Nanobody substitutions against a SpoIIAA-like protein

The site on this SpoIIAA-like protein from an unclassified Syntrophorhabdus poses a mixed chemical problem. Its helices and loops set aromatic and aliphatic side chains beside charges of both signs, so a binder must cover nonpolar surface without stranding polar groups. All structures and binding effects here are inferred by computation, not observed.

Target sequence: MGVILQQEEDNVRVLRVEGILRKSEFDAVIKPEAEQWGPQTRVRLLVLAEGFQGWERSEEWGDISFILKYGDRIDRIAIVADQKWETELLIFAAAGLRRAPVKFFPLRQIGSARAWLREKG

Starting nanobody: QVQLVESGGRLVQTGGSLRLSCAASGDTSSLFIVGWFRQAPGKEREFVAAILRSNGFTYYADSVAGRFTISRDNAKNTVALQMNSLKPEDTAIYYCAASRGPTRLEDMDYWGQGTQVTVSS

In silico complex, binder last:
């Protein structure tokens, strides 16, 4: 069990996910971080989901009010995970975002994911 | 409990167009995602397209991208699949499916009974 959010240089936030992702655990790491974001804050999110095993079945996932409020502060999302999750993770990441690009990288391409997140523009 | 009923499947010629509809009834207020899947004879069921109920984000399988369009009418609890430039390989039973949260696409909570689309040479 584990969802951890860490800060890195260049306004990068690293979300590490292992096992089954629970809504309460996701919110517990994301909300305190995003509540510190001012209106001019821009971040880039690296999702490291090597041990990801899917989502808790819960109707609470339908509540995206938080993402709608803060999603515009995220400029890019890079996802590193087992290839079998690519489609589902891309859909999940897009749920509250309309303008930020989201890109998937296989597990062996974490270096490429980090490079893409740091590209200008 | 959610019931899904597909309609619109029929015989069409290669290059033609067809619009499928999926009517959802029952407790639909907490649905997260609605999608279309298809199964050709002798093949496994495959993902075609999905739409998120919250923000209308759409996602398509590579084999249909640019030719098919998924759309929704939340007031009528319907989802449509517009299929253009149809090919013989699009011949399949098309299923509407829905889920109350993120999940593997093959593991949707609710499935319709399917509607047959046949594309003649």
């Amino acid at each position: 069990m584990g969802v951890i959010l860490q800060q890195e240089e260049d306004n990068v936030r690293v979300l590490r996910v292992e096992g089954i992702l629970r809504k309460s655990e996701f919110d517990a790491v994301i909300k305190p971080e995003a509540e510190q974001w001012g209106p001019q804050t821009r971040v880039r999110l690296l999702v490291l989901a090597e041990g990801f095993q899917g989502w808790e079945r819960s109707e609470e996932w339908g509540d995206i009010s938080f993402i709608l409020k803060y999603g515009d502060r995220i400029d890019r999302i890079a996802i590193v995970a087992d290839q079998k999750w690519e489609t589902e993770l891309l859909i999940f990441a897009a749920a509250g975002l309309r303008r930020a690009p989201v890109k998937f990288f296989p597990l062996r391409q974490i270096g490429s994911a980090r490079a893409w997140l740091r590209e200008k523009g | 409990q959610v019931q899904l009923v597909e309609s619109g499947g029929r015989l069409v010629q290669t290059g033609g167009s067809l619009r499928l509809s999926c009517a959802a009834s029952g407790d639909t207020s907490s649905l997260f995602i609605v999608g279309w899947f298809r199964q050709a004879p002798g093949k496994e069921r495959e993902f075609v397209a999905a739409i998120l109920r919250s923000n209308g984000f759409t996602y398509y399988a590579d084999s249909v991208a640019g030719r098919f369009t998924i759309s929704r009418d939340n007031a009528k609890n319907t989802v449509a699949l517009q299929m253009n430039s149809l090919k013989p390989e699009d011949t399949a039973i098309y299923y509407c499916a829905a889920s109350r949260g993120p999940t593997r696409l093959e593991d949707m909570d609710y499935w319709g009974q399917g509607t047959q689309v046949t594309v003649s040479s």

Numbering is sequential along each chain and follows no antibody scheme. Substitutions are always in the binder, and each trial is compared with the reference, the best design up to that point.

Trial 1. S30K and V34E fall in CDR1, and R100K in CDR3. Binder Ser30 grazes target Glu59, Val34 has no lasting contact, and Arg100 forms a salt bridge with Glu59. As a result of these substitutions, predicted affinity increases, and the variant becomes the reference. Lys100 keeps the bridge, Lys30 settles against the same glutamate, and Glu34 stays clear of the target. Lysines near this acid plausibly help, but no single substitution can take the credit.

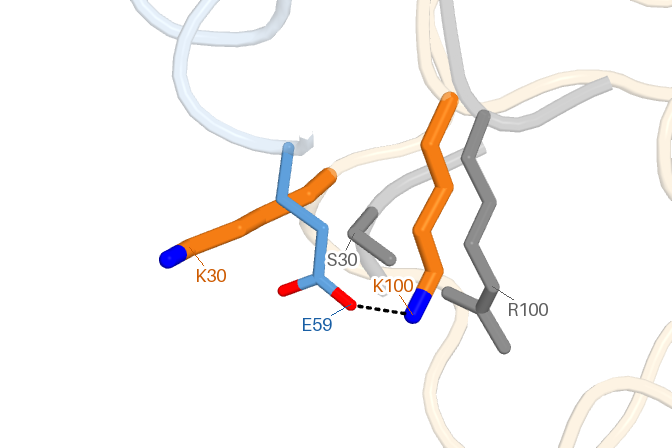
R100K and S30K near target Glu59, with old side chains in gray, new ones in orange and target residues in blue. Each close-up shows one of several predicted models, with close polar atoms joined by dashes; the text follows the consensus of the predictions, so the two can differ.

Trial 2. S29L in CDR1 accompanies K100R and P102F in CDR3. Binder Ser29 has no steady partner, Lys100 pairs with target Glu59, and Pro102 nestles among target Trp55, Trp61 and Phe92. The binder bearing these substitutions is predicted to underperform the reference. Leu29 finds no partner, Arg100 keeps the salt bridge, and Phe102 adds target Ile91 to its aromatic neighbors. The contacts show no obvious cause for the loss.

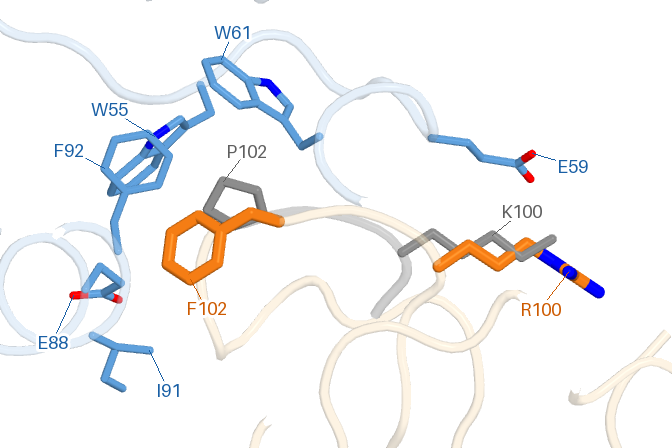
P102F and K100R with target Trp55, Glu59, Trp61, Glu88, Ile91 and Phe92.

Trial 3. K30S and E34V restore the original CDR1, while S54N alters CDR2. Binder Lys30 lies against target Glu59, Glu34 is unengaged, and Ser54 touches target Ile64 and hydrogen-bonds to the backbone of target Ala95. In this variant, the binder's modelled hold is essentially unchanged, and the reference stays. Asn54 keeps both interactions, while Ser30 and Val34 make no stable contact. This hints that R100K matters most in trial 1, although S54N could be masking a loss.

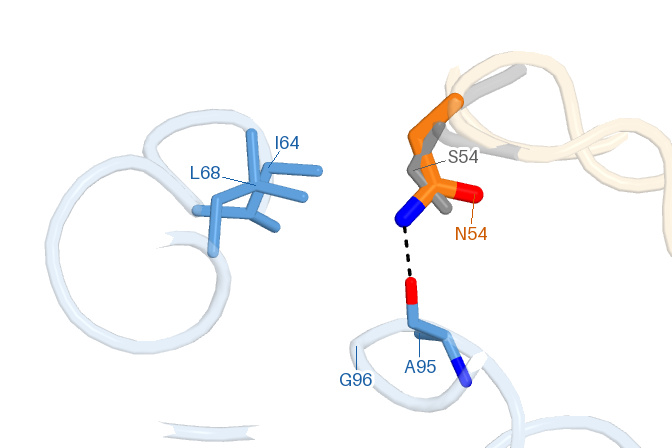
S54N with target Ile64, Leu68, Ala95 and Gly96.

Trial 4. T103F places an aromatic ring in CDR3, where binder Thr103 only brushes target Trp55, Arg57 and Glu88. For the T103F variant, the interface is predicted to bind worse. Phe103 merely skims Trp55 and Glu88. In this setting the ring seems to replace a small polar group near charged residues without finding a nonpolar seat.

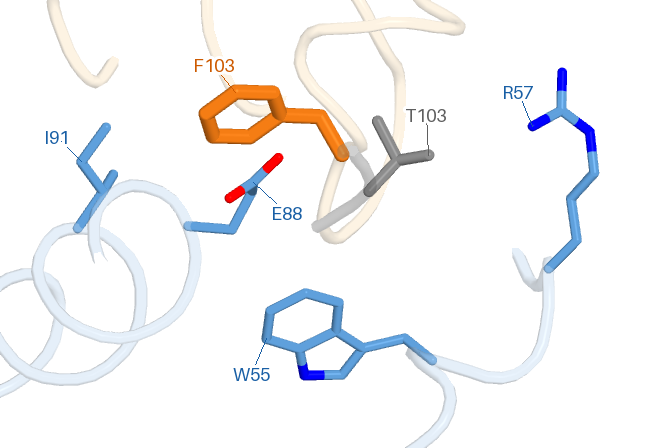
T103F with target Trp55, Arg57, Glu88 and Ile91.

Trial 5. P102F is tried alone, replacing the CDR3 proline that sits among target Trp55, Trp61 and Phe92. It seems from the prediction that P102F, placed in the reference, is unfavorable to binding. Phe102 keeps those neighbors and reaches target Glu88 and Ile91, while binder Phe32 leaves target Ala95. Proline is compact and restricts the backbone, so it may fit the aromatic cluster and shape the loop in a way phenylalanine cannot.

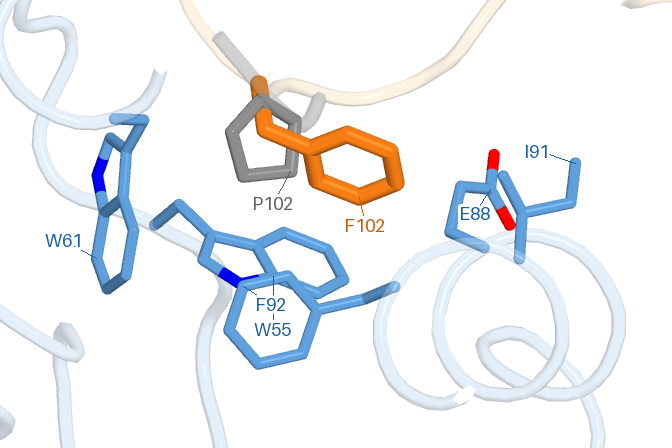
P102F with target Trp55, Trp61, Glu88, Ile91 and Phe92.

Trial 6. I33P in CDR1 joins T103F and E106N in CDR3. Binder Ile33 grazes target Ile91, Thr103 lightly touches target Trp55, Arg57 and Glu88, and Glu106 lies near the like-charged Glu88. The predicted direction of binding is upward, and all three substitutions enter the reference. Phe103 now rests on Ile91, while Pro33 and Asn106 have no steady contact. Binder Phe57 also reaches Ile91, and framework Phe47 meets target Thr87. Removing the acid probably eases repulsion, and the accompanying changes may let Phe103 find the seat it lacks in trial 4, but their shares are unresolved.

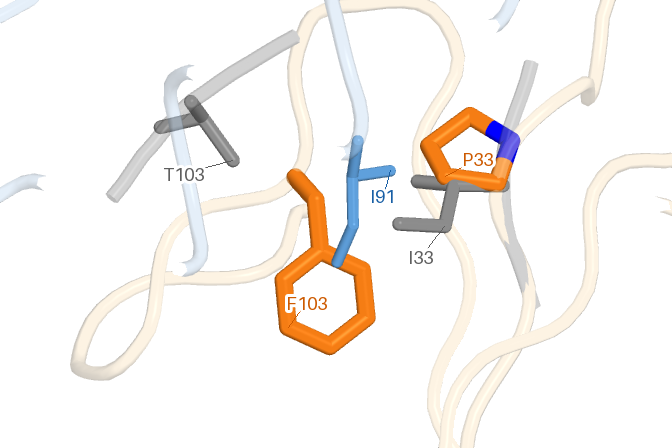
T103F and I33P near target Ile91, with the old binder laid onto the new pose.

Trial 7. L52F enlarges a CDR2 leucine that lies across target Ile91, Ala94 and Ala95. As a result of L52F, computed affinity decreases sharply. Phe52 retains Ile91 and Ala95 but loses Ala94. Alanines bring the helix backbone close to the binder, and a rigid ring probably fits this shallow surface less well than a branched aliphatic chain.

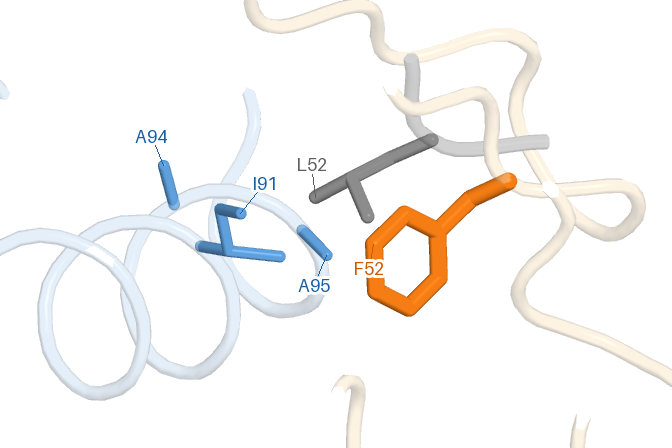
L52F with target Ile91, Ala94 and Ala95.

Trial 8. F57L removes a CDR2 ring that covers target Ile91 and Ala94. The binder bearing F57L is predicted to fall far short of the reference. Leu57 only brushes target Ala94, Leu97 and Arg98, and binder Tyr59 loses target Thr87. Hydrophobicity alone appears insufficient here, since spanning this stretch of helix seems to take the ring's reach and flat face.

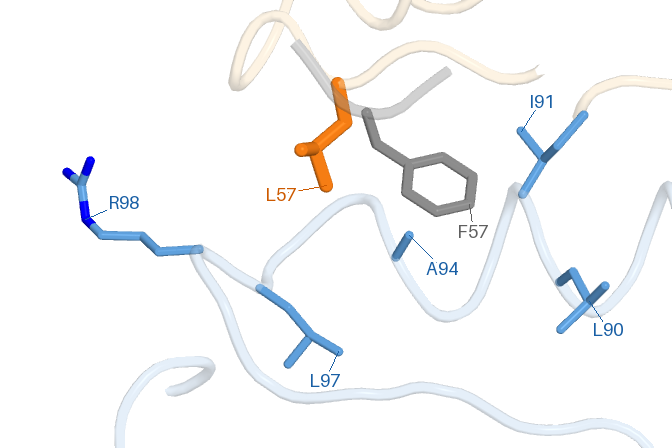
F57L with target Leu90, Ile91, Ala94, Leu97 and Arg98.

Trial 9. K100R, P102F and F103T all alter CDR3. In this reference, binder Lys100 makes a main-chain hydrogen bond with target Gly62, Pro102 occupies the aromatic cluster, and Phe103 rests on target Ile91. The variant's predicted hold on the target is much weaker. Arg100 touches target Glu59 but lacks the Gly62 bond, Phe102 adds Ile91, and Thr103 hydrogen-bonds to target Arg57, which loses its salt bridge with binder Asp107. The loop appears to rearrange, with P102F a suspect given trial 5.

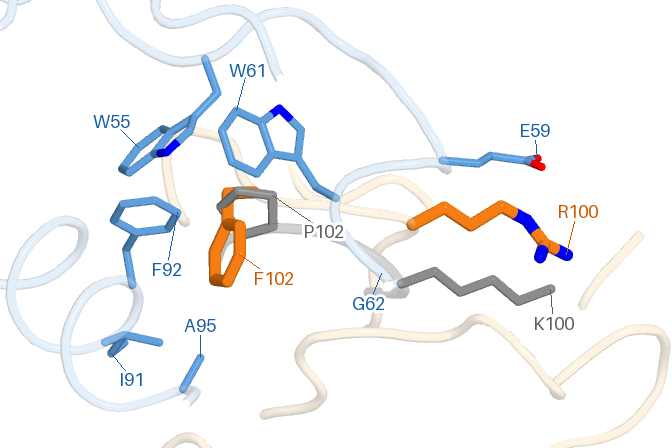
P102F and K100R with target Trp55, Glu59, Trp61, Gly62, Ile91, Phe92 and Ala95.

Trial 10. P102F is tried alone in the present reference, where binder Pro102 still meets target Trp55, Trp61 and Phe92. For this variant, the modelled interface binds far worse. Phe102 has the same partners, but binder Lys100 loses its bond to target Gly62 and binder Leu52 leaves target Ala94. The larger ring may displace its neighbors, and this substitution alone suffices for a loss like that in trial 9.

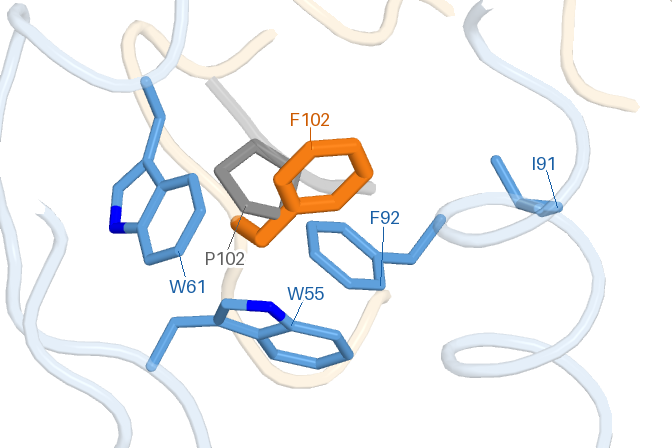
P102F with target Trp55, Trp61, Ile91 and Phe92.

Trial 11. S54N in CDR2 accompanies P102F and F103T in CDR3. Binder Ser54 bonds to the backbone of target Ala95, Pro102 sits in the aromatic cluster, and Phe103 contacts target Ile91. The combination appears unfavorable to predicted binding. Asn54 keeps its bond and adds target Ile64, Phe102 stays in the cluster, and Thr103 bonds to target Arg57. The Gly62 and Ala94 contacts lost in trial 10 disappear again. The penalty is milder than for P102F alone, perhaps helped by a new salt bridge between binder Arg104 and target Glu88.

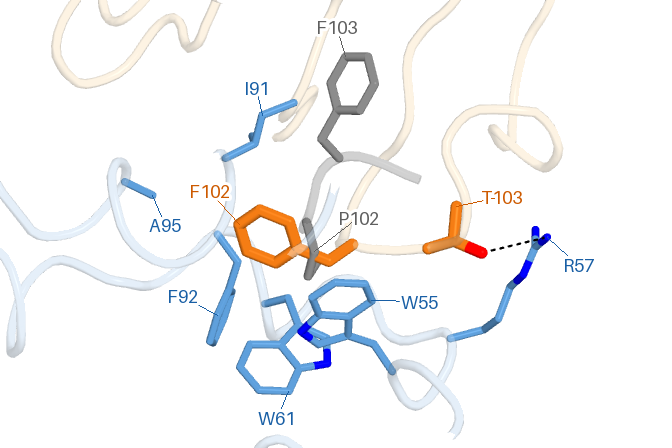
P102F and F103T with target Trp55, Arg57, Trp61, Ile91, Phe92 and Ala95.

Trial 12. F57V and Y59Q in CDR2 come with D107S in CDR3. Binder Phe57 covers target Ile91 and Ala94, Tyr59 spans target Thr87, Leu90 and Ile91, and Asp107 pairs with target Arg57. The predicted direction of binding is steeply downward. Val57 hardly reaches Ala94, Gln59 keeps only Ile91, and Ser107 trades the salt bridge for a backbone hydrogen bond to Arg57. Lost aromatic coverage is a likely cause, in line with trial 8, though the lost charge may also count.

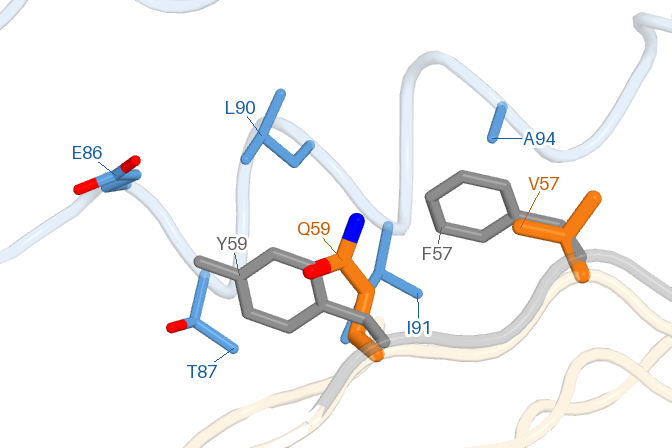
Y59Q and F57V with target Glu86, Thr87, Leu90, Ile91 and Ala94.

Trial 13. N55W and Y59L alter CDR2, and F103L alters CDR3. Binder Asn55 hydrogen-bonds to the backbones of target Ala94 and Leu97, Tyr59 spans target Thr87, Leu90 and Ile91, and Phe103 touches Ile91. As a result of these substitutions, expected affinity decreases greatly. Both leucines keep their predecessors' partners. Trp55 leans on target Ala94, Leu97 and Arg98 and keeps the Ala94 bond, but the Leu97 bond is gone, as is the one from binder Ser54 to target Ala95. Bulk may disrupt polar pairing at the helix end, although N55W is not isolated.

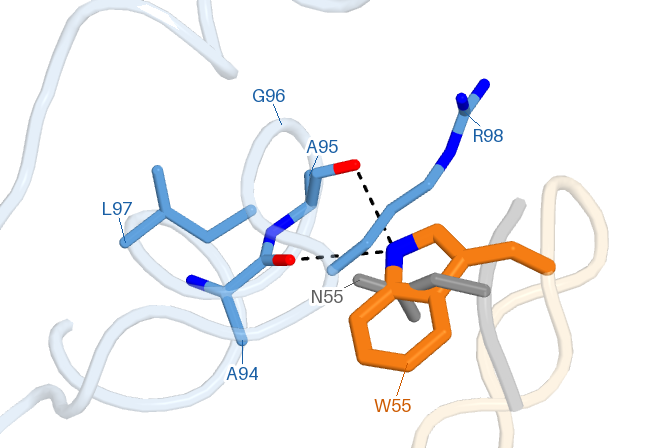
N55W with target Ala94, Ala95, Gly96, Leu97 and Arg98.

Trial 14. A50Q lengthens a CDR2 residue that just grazes target Ile91. The binder bearing A50Q is predicted to underperform the reference. Gln50 presses against Ile91, and binder Phe103 gains contact with target Glu88. The added contact probably costs more than it returns, because it puts a polar amide against a hydrocarbon side chain that cannot hydrogen-bond.

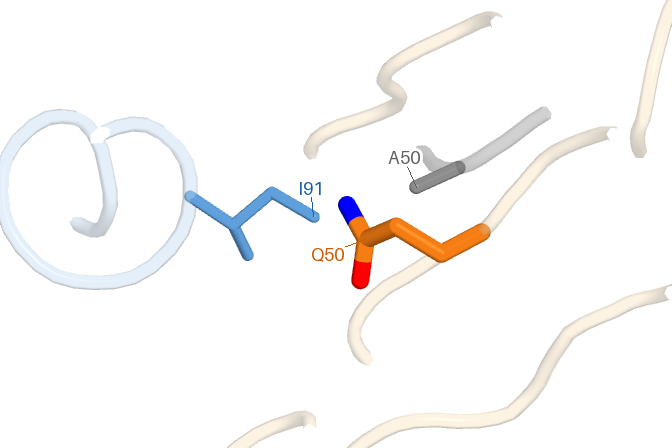
A50Q beside target Ile91.

Trial 15. F103I exchanges the CDR3 ring on target Ile91 for a branched aliphatic chain. In the F103I variant, the computed hold is about the same, and the reference keeps Phe103. Ile103 maintains the Ile91 contact and adds target Glu88. In this setting, nonpolar contact seems to serve without an aromatic ring.

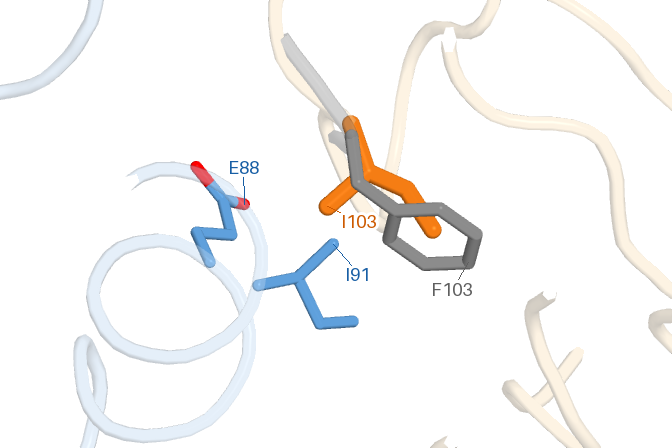
F103I with target Glu88 and Ile91.

Trial 16. S54H replaces the CDR2 serine that hydrogen-bonds to the backbone of target Ala95. For the S54H variant, the interface is predicted to bind better, and it becomes the reference. His54 preserves the bond while lying against Ala95 and target Leu68. Binder Leu31 now touches target Gly62 and Ile64, taking over the main-chain bond to Gly62 from binder Lys100. The imidazole likely suits this spot by combining a hydrogen-bonding group with a ring that can reach nonpolar surface.

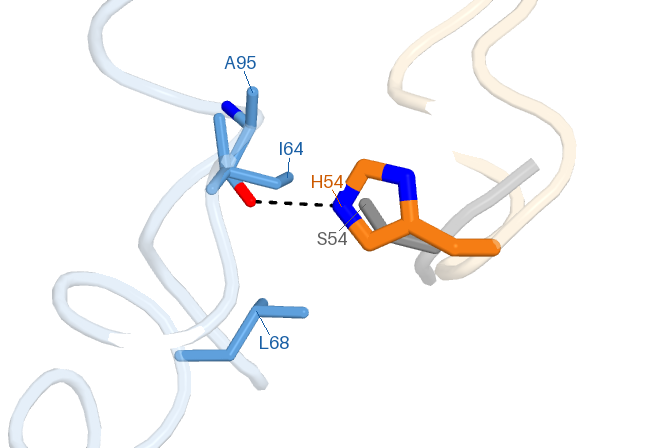
S54H with target Ile64, Leu68 and Ala95.

Trial 17. H54V in CDR2 joins F103Y and R104H in CDR3. Binder His54 engages target Leu68 and Ala95, Phe103 contacts target Thr87 and Ile91, and Arg104 lies on target Trp55 near the like-charged target Arg57. The prediction suggests that this combination is strongly unfavorable to binding. Val54 touches target Ile64 but loses the Ala95 bond. Tyr103 shifts to Arg57 and bonds to the backbone of target Ser58, His104 moves to target Trp85, and binder Leu31 loses its contacts. Several anchors go together, which probably outweighs any relief of charge repulsion.

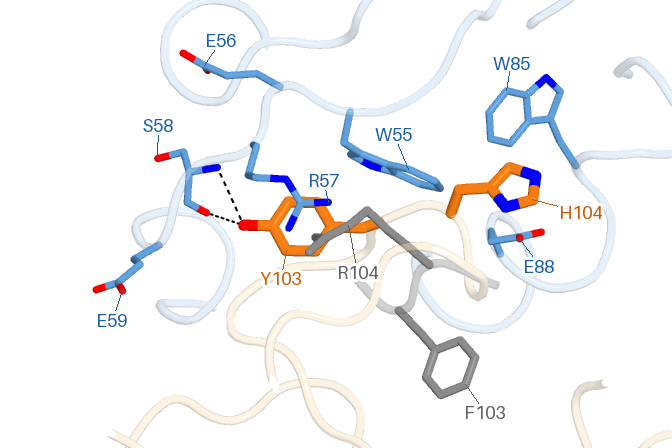
F103Y and R104H with target Trp55, Glu56, Arg57, Ser58, Glu59, Trp85 and Glu88, with the old binder laid onto the new pose.

The best design is the trial 16 variant, carrying S30K, I33P, V34E, S54H, R100K, T103F and E106N. It is predicted to bind far better than the starting nanobody, and its interface is modelled with confidence.

Final nanobody: QVQLVESGGRLVQTGGSLRLSCAASGDTSKLFPEGWFRQAPGKEREFVAAILRHNGFTYYADSVAGRFTISRDNAKNTVALQMNSLKPEDTAIYYCAASKGPFRLNDMDYWGQGTQVTVSS

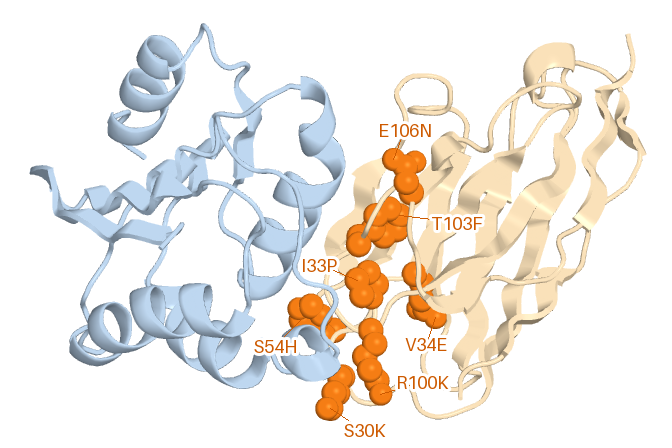
The whole final complex, with the target in pale blue, the binder in pale orange and side chains that differ from the start as orange spheres.

The predictions favor close nonpolar coverage of the target helix from Thr87 to Ala95, centered on Ile91. On the binder, that means leucine at 52, phenylalanine at 57 and, in the improved CDR3 setting, phenylalanine or isoleucine at 103. Tyr59 completes the patch and hydrogen-bonds to target Glu86, though it is never varied alone. At the helix end, the models favor side chains that bond to the target backbone, with histidine at binder position 54 and, less certainly, asparagine at 55. The target's Trp55, Trp61 and Phe92 cluster is best served by binder Pro102.

Around this core, the favored design pairs binder Lys100 with target Glu59, sets binder Asp107 and Asp109 against target Arg57, and keeps binder position 106 neutral, though these choices lack single-substitution tests. The predictions argue against phenylalanine at binder positions 52 and 102, a smaller aliphatic residue at 57, and a long polar side chain at 50. At this site, added contact seems to help only when the side chain fits without disturbing its neighbors.